# A minibinder against an AMMECR1 domain-containing protein from Mariprofundus

An arginine, set in a loop between a proline and a phenylalanine, marked the binding site on this target, an AMMECR1 domain-containing protein from Mariprofundus. A 64-residue minibinder was modelled against it and altered one substitution at a time, each mutant being compared with the working design, the best found up to that point. All structures and binding effects described here are predictions, and none should be taken as an experimental result.

Target sequence: MSESVNKGRVLIGIARAEIAKKLAVPFDEPAASGQDWLEEPAAAFVTLTINGALRGCIGSLEARRSMIDDVRSNARAAAFEDPRFPPLSMEEFSNVMVEVSVLTELEAMHAYTENIAISKLRPGIDGVVFKFGMYKATFLPQVWDQLPDPVDFLGHLKAKAGLSAEFWHPEVLLFKYQVKRYCEKDLSSERQ

Starting binder: MLDLTEEETEAAFEEFARENGVTIDFNQISVDPSDLLLTDEERRVVIAFWAWLRRTGRLPEFER

In silico complex, binder last:
Amino acid sequence: MSESVNKGRVLIGIARAEIAKKLAVPFDEPAASGQDWLEEPAAAFVTLTINGALRGCIGSLEARRSMIDDVRSNARAAAFEDPRFPPLSMEEFSNVMVEVSVLTELEAMHAYTENIAISKLRPGIDGVVFKFGMYKATFLPQVWDQLPDPVDFLGHLKAKAGLSAEFWHPEVLLFKYQVKRYCEKDLSSERQ
Amino acid sequence: MLDLTEEETEAAFEEFARENGVTIDFNQISVDPSDLLLTDEERRVVIAFWAWLRRTGRLPEFER
């Protein structure tokens, strides 16, 4: 079993166990012993889908707690505390598909000018955090699907932060990150 | 998601904030509950705001 498949199975199992506990449904949580990476600080988000449609999604950007605690908390929140949806029911539990997504650490972009920043963005790959004083926003890598041009991507990110799309200042802080996705369906189809 | 314009959402949030003693300004918070930049406190406010929108008839009730 590859390390990636093992991590995916463990993370998805932890998320499912937390949801199952709240529903009082039996589910065996994967053993965590010998898996030191679960105790390391990490940022993750948990996405629940039913028949391909979004059912809940809550997560963290910054690694402020252990991987296991972050996944447990976000799984519980995605299932029961996402206000876009009613709390997940026992009947839905067997129909839900779980994805755990782990963010890399934020990497500061050293970009004195906007043109330099634009040249460093990698469409389809980079999630981006924008900060300028109190103005802040982030786009996940999947936003590139709708905004593939880096000028448009960054302009919309600034607008999300509450600034004009044309805004720039040398004190703008940009950070990049990537997302490793562990999808429950992928675990059953690996190495076929 | 919210079937409100940004202007309608801001007006609703300001009313919600007055009624509930919330001091966070609309421009300082994302009302998208999945936004990764939300702190735990901010997310609780967003959750309360969505519930308030339903109570006041600005969002449809959940299907039974």
């Amino acid at each position: 079993m590859s390390e990636s498949v093992n991590k995916g199975r463990v993370l998805i199992g932890i998320a499912r166990a937390e949801i199952a506990k709240k529903l009082a449904v039996p589910f065996d949580e994967p053993a965590a012993s010998g898996q030191d990476w679960l105790e390391e600080p990490a940022a993750a988000f948990v996405t629940l889908t039913i028949n391909g449609a979004l059912r809940g999604c809550i997560g963290s950007l910054e690694a402020r707690r252990s991987m296991i605690d972050d996944v447990r908390s976000n799984a519980r929140a995605a299932a029961f505390e996402d206000p876009r949806f009613p709390p997940l029911s026992m009947e839905e539990f067997s129909n839900v598909m779980v994805e755990v997504s782990v963010l890399t650490e934020l990497e500061a972009m050293h970009a004195y000018t906007e043109n330099i920043a634009i040249s460093k963005l990698r469409p389809g790959i980079d999630g981006v955090v924008f900060k300028f004083g109190m103005y802040k926003a982030t786009f996940l890598p999947q936003v590139w699907d709708q905004l593939p041009d880096p000028v448009d991507f960054l302009g919309h990110l600034k607008a999300k932060a509450g600034l004009s799309a044309e805004f720039w200042h040398p004190e703008v802080l940009l950070f990049k990150y990537q997302v490793k996705r562990y999808c429950e369906k992928d675990l059953s189809s690996e190495r076929q | 998601m919210l079937d409100l314009t940004e202007e309608e959402t801001e007006a609703a949030f300001e009313e919600f904030a007055r009624e509930n003693g919330v001091t966070i300004d609309f421009n300082q918070i994302s009302v998208d509950p999945s936004d990764l930049l939300l702190t735990d406190e901010e997310r609780r406010v967003v959750i309360a705001f969505w519930a308030w929108l339903r109570r006041t008839g600005r969002l449809p009730e959940f299907e039974r």

In the starting model, the target loop from Pro83 to Pro86, which includes that arginine, Arg84, met binder residues Met1, Pro33, Ile47, Trp50, Arg54 and Phe62. A long binder loop also ran across neighboring target strands, and its Asp35 formed a salt bridge with target Lys160.

## 1. Phe62Lys

Phe62Lys was strongly disfavored by the calculation. Near the binder's C-terminus, the phenylalanine had rested against target Arg84, Phe85 and Pro86, whereas the mutant could not be placed reliably. Lysine probably suited this patch poorly, bringing a positive charge close to an arginine and two nonpolar rings.

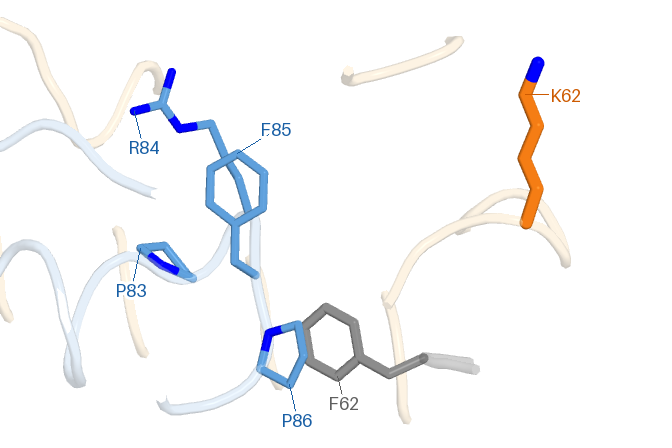
Phe62Lys laid onto the earlier pose beside target Pro83 to Pro86, with the old side chain gray, the new one orange and target residues blue. Only one of the repeated predictions is pictured each time, with dashes for its possible hydrogen bonds; the description keeps to bonds found in a majority of the models.

## 2. Ser30Gly

Predicted affinity fell sharply with Ser30Gly. This serine in the long binder loop had no lasting contact with the target, so contacts do not explain why the mutant lacked a dependable binding mode. Glycine may have made the loop too flexible. The starting sequence remained the working design.

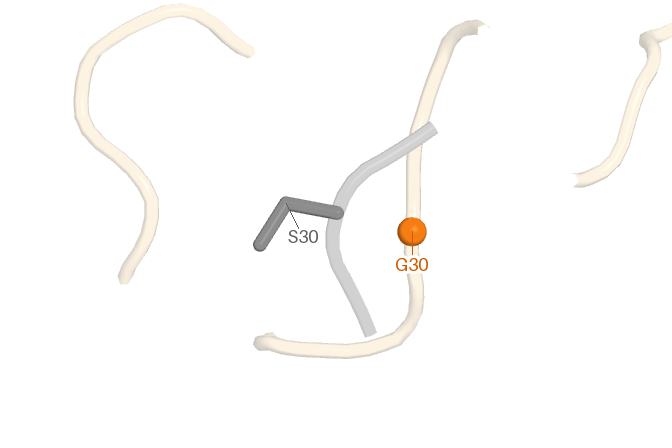
Ser30Gly, with no target residue near enough to be drawn.

## 3. Leu37Lys

The predicted effect of Leu37Lys was strongly negative. The binder's leucine had lain against target Leu61 and the strand formed by Lys136, Ala137 and Thr138. With lysine, the complex was no longer modelled with confidence. A long, positively charged side chain was plausibly hard to accommodate on a partly nonpolar surface next to another lysine.

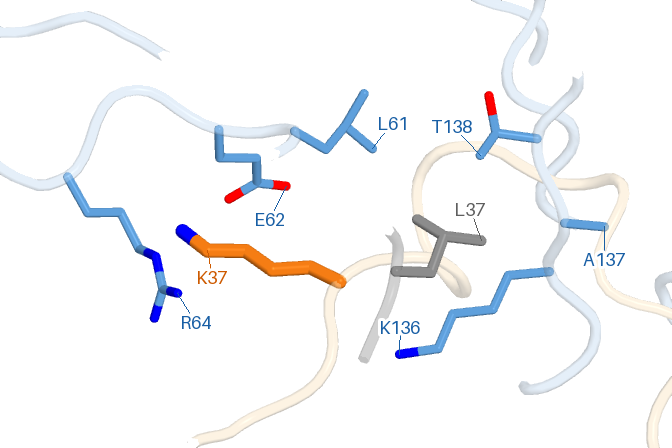
Leu37Lys laid onto the earlier pose, near target Leu61, Glu62, Arg64 and Lys136 to Thr138.

## 4. Leu36Asn

Computed binding went down steeply for Leu36Asn. Leu36 of the binder loop had fitted against target Phe45, Gly59, Ser60 and Leu61, and no trustworthy arrangement emerged without it. Asparagine is not much smaller, but its amide needs hydrogen-bond partners, which this largely nonpolar surface probably could not supply.

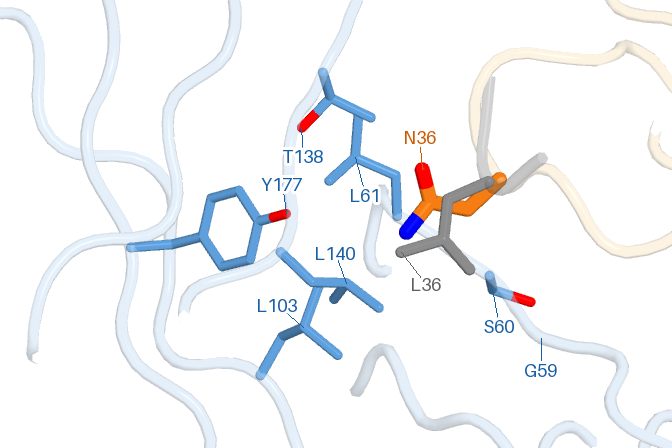
Leu36Asn laid onto the earlier pose, among target residues including Gly59, Ser60, Leu61 and Leu103.

## 5. Gln28Phe

Gln28Phe was favored by the calculation. The binder's glutamine had touched only target Met134, while phenylalanine kept that contact and reached Tyr135 as well. Aromatic rings associate readily with methionine and with other rings, so broader nonpolar contact was the likely benefit. This mutant became the working design.

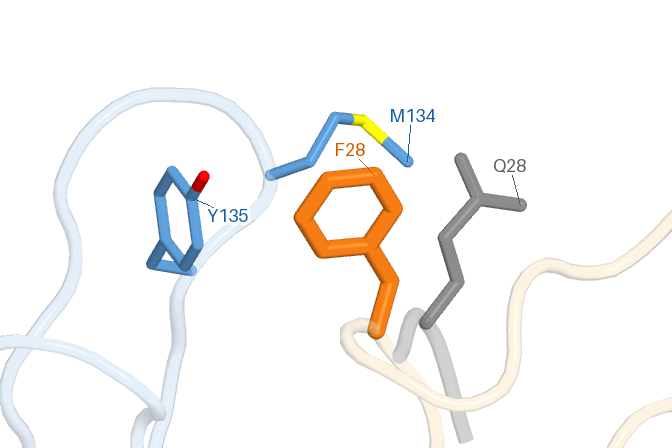
Gln28Phe beside target Met134 and Tyr135.

## 6. Trp50Tyr

Predicted affinity rose with Trp50Tyr. At this position in the binder's second helix, both residues lay against target Pro83 and Arg84, so the contacts do not account for the gain. Tyrosine preserved a flat aromatic face, a good partner for proline and arginine, and its smaller ring may have fitted more easily. Tyr50 joined Phe28 in the working design.

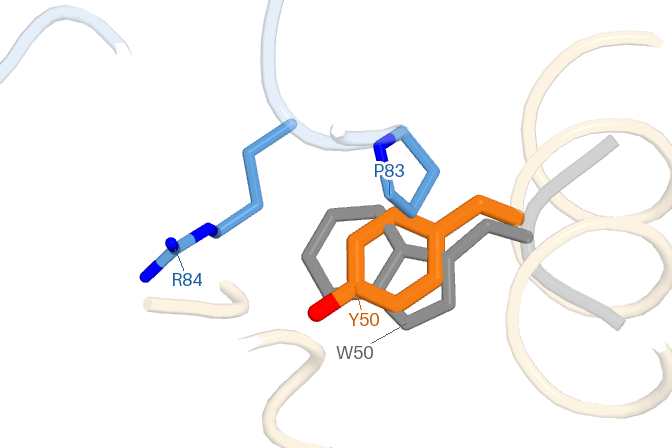
Trp50Tyr beside target Pro83 and Arg84.

## 7. Ile29Pro

Ile29Pro was expected to hurt binding. The isoleucine had made no persistent target contact, and proline only grazed target Lys160. Meanwhile, the binder's adjacent Phe28 lost both Met134 and Tyr135. Proline restricts the backbone and may have redirected the loop, drawing its neighbor off the target. Ile29 was retained.

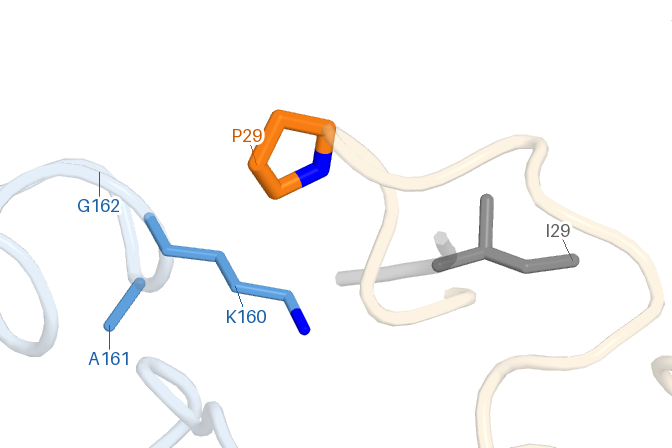
Ile29Pro near target Lys160, Ala161 and Gly162, with the old binder laid onto the new pose.

## 8. Tyr50Leu

With Tyr50Leu, computed binding dropped heavily. The binder's tyrosine had covered target Pro83 and Arg84, but the leucine mutant had no well-defined position on the target. Since tryptophan and tyrosine had both supported this contact, the site appeared to need an aromatic face, for which a branched aliphatic group was a poor replacement. Tyr50 stayed.

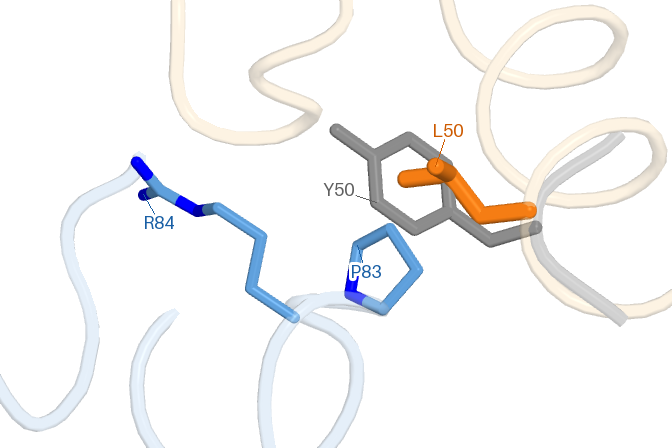
Tyr50Leu laid onto the earlier pose beside target Pro83 and Arg84.

## 9. Leu37Thr

The predicted effect of Leu37Thr was positive. Threonine gave up the leucine's contact with target Leu61, stayed against Lys136, Ala137 and Thr138, and added a backbone hydrogen bond to Lys136. A short, uncharged side chain may have let the binder loop settle closer to this strand, which the long, charged lysine would have hindered. Thr37 was carried forward with Phe28 and Tyr50.

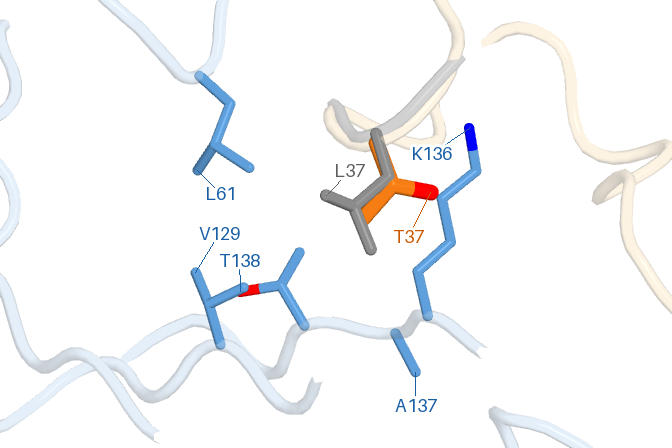
Leu37Thr near target Leu61, Val129 and Lys136 to Thr138.

## 10. Ser34Pro

The calculation strongly disfavored Ser34Pro. The binder's serine had sat against target Cys57, and the mutant's placement was too uncertain to interpret. Proline removes both a hydroxyl and a backbone NH while constraining the chain, so it may have distorted the loop between the contacts made by Pro33 and Asp35.

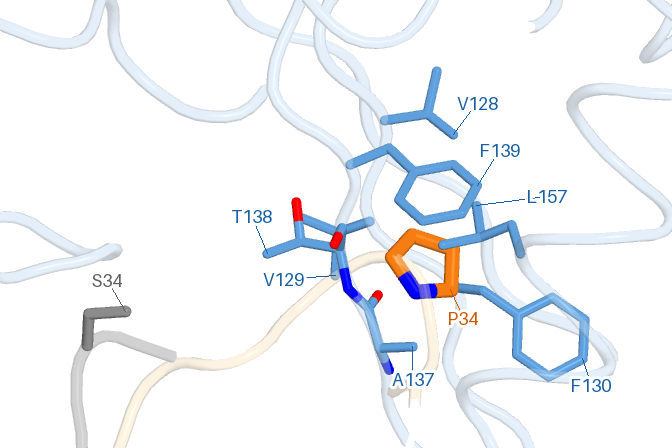
Ser34Pro laid onto the earlier pose, with target residues including Val128 to Phe130 and Ala137 to Phe139.

## 11. Pro33Leu

Pro33Leu produced a large fall in predicted affinity. The binder's proline had nestled against target Pro83 and Arg84, whereas leucine yielded no convincing complex. Both residues are nonpolar, which suggests that the compact ring, or the backbone shape it imposed, mattered more than hydrophobicity alone. The working design kept Pro33.

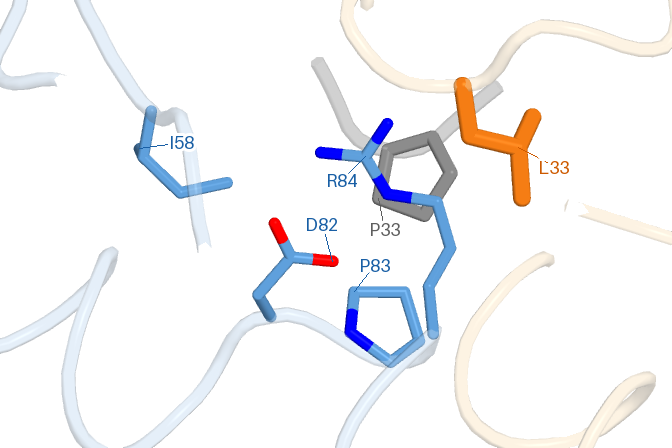
Pro33Leu beside target Ile58, Asp82, Pro83 and Arg84.

## 12. Ser34Tyr

Ser34Tyr was expected to hurt binding considerably. Tyrosine preserved the serine's contact with target Cys57 and also reached Arg84. However, that arginine lost its salt bridge with binder Asp32 and its contact with binder Tyr50. The bulky ring seemed to displace better partners. Together with the proline result, this pointed to a need for a small residue that leaves the backbone unconstrained, and Ser34 was kept.

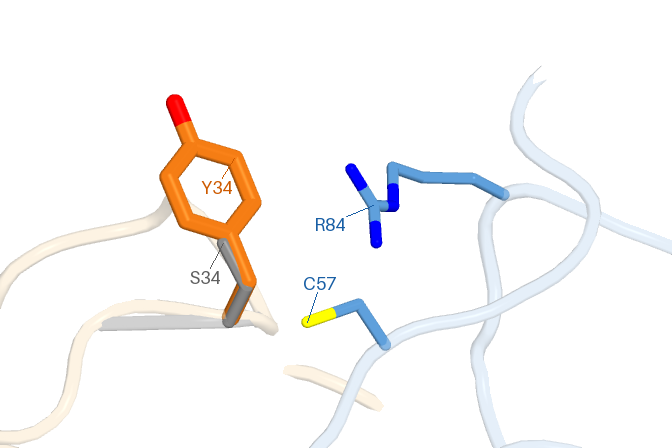
Ser34Tyr beside target Cys57 and Arg84.

## 13. Arg64Met

Computed binding went down with Arg64Met, at the binder's C-terminus. Neither side chain held a consistent contact with the target, leaving the result without a direct structural explanation. The substitution removed a positive charge, which might have acted at a distance or within the binder. It was not adopted.

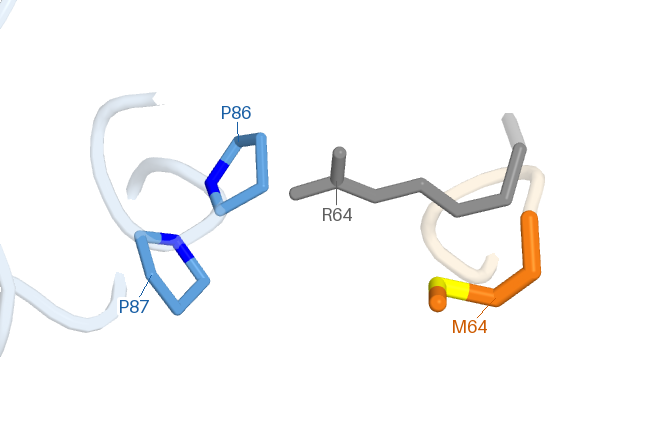
Arg64Met near target Pro86 and Pro87.

## 14. Phe28Pro

For Phe28Pro, the predicted effect was large and negative. Proline kept neither of the phenylalanine's contacts with target Met134 and Tyr135. Binder Asp25 now touched Met134 and Asn27 hydrogen-bonded to the backbone of target Ala161, but the salt bridge from Asp35 to target Lys160 was gone. The loop had apparently rearranged, and its new contacts did not make up for those lost. Phe28 remained.

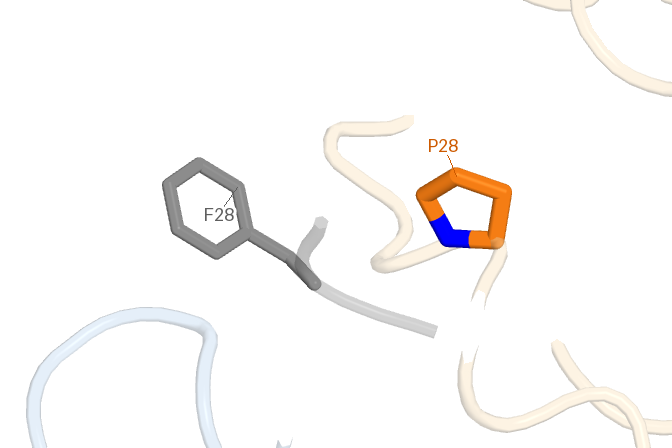
Phe28Pro with the old binder laid onto the new pose and no target residue near enough to be drawn.

## 15. Asp32Gln

Predicted affinity fell markedly with Asp32Gln. The aspartate in the binder loop had formed a salt bridge with target Arg84, and the mutant could not be positioned with any certainty. Glutamine can form hydrogen bonds but is longer and uncharged, so loss of the ion pair was the likeliest cause.

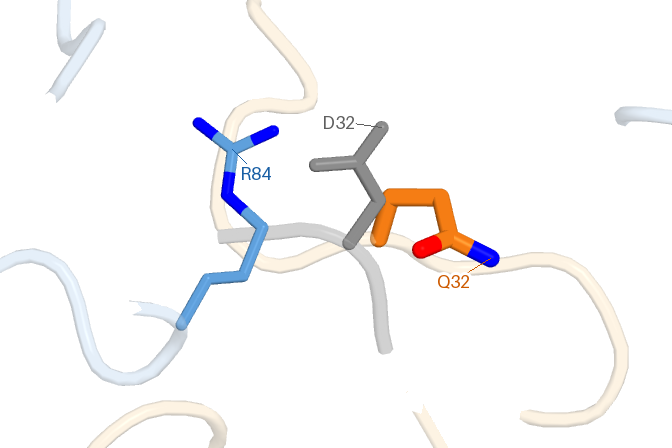
Asp32Gln beside target Arg84.

## 16. Phe62Leu

Phe62Leu left computed binding essentially unchanged. The binder's leucine maintained contact with target Phe85 and Pro86, though it no longer reached Arg84. Set beside the lysine result, this suggested that nonpolar character mattered here and aromaticity was optional. With no clear gain, the working design retained Phe62.

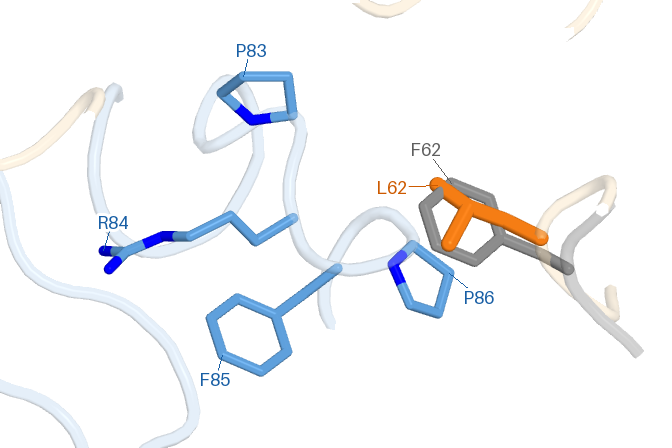
Phe62Leu beside target Pro83, Arg84, Phe85 and Pro86.

## What the predictions favor

The best design combined Gln28Phe, Leu37Thr and Trp50Tyr. Its predicted binding was far better than that of the starting design, and its interface was modelled with confidence.

Final binder: MLDLTEEETEAAFEEFARENGVTIDFNFISVDPSDLTLTDEERRVVIAFYAWLRRTGRLPEFER

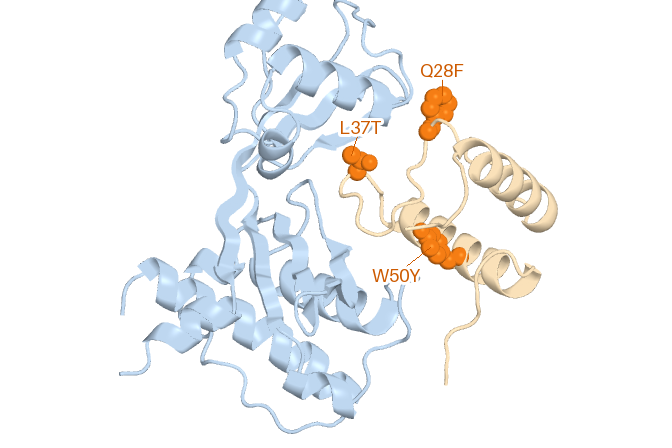
The final complex, with the target pale blue, the binder pale orange and the side chains that differ from the start as orange spheres.

Around target Pro83 and Arg84, the predictions favored a binder with a negative charge at position 32, proline at 33 and an aromatic ring at 50, preferably tyrosine. Target Phe85 and Pro86 accepted either phenylalanine or leucine at 62. Elsewhere, the preferences were an aromatic ring at 28 for target Met134 and Tyr135, a small serine at 34 for Cys57, a nonpolar leucine at 36 for Phe45 and Leu61, and a short, uncharged threonine at 37 for the strand at Lys136.

Other contacts in the final model were not tested by substitution. Binder Asp35, Asp40 and Glu42 formed salt bridges with target Lys160, Arg64 and Lys136, respectively. Binder Arg43 lay against target Ile58 and Ile47 against Pro83, whose backbone accepted a hydrogen bond from binder Arg54.

The predictions argued against lysine at binder positions 37 and 62, a polar amide at 32 or 36, leucine at 33 or 50, and bulk at 34. They also disfavored replacing the terminal arginine with methionine. Above all, they favored leaving the long loop's backbone preferences intact, since proline at 28, 29 or 34 and glycine at 30 each lowered computed binding, even where the original residue had no steady hold on the target.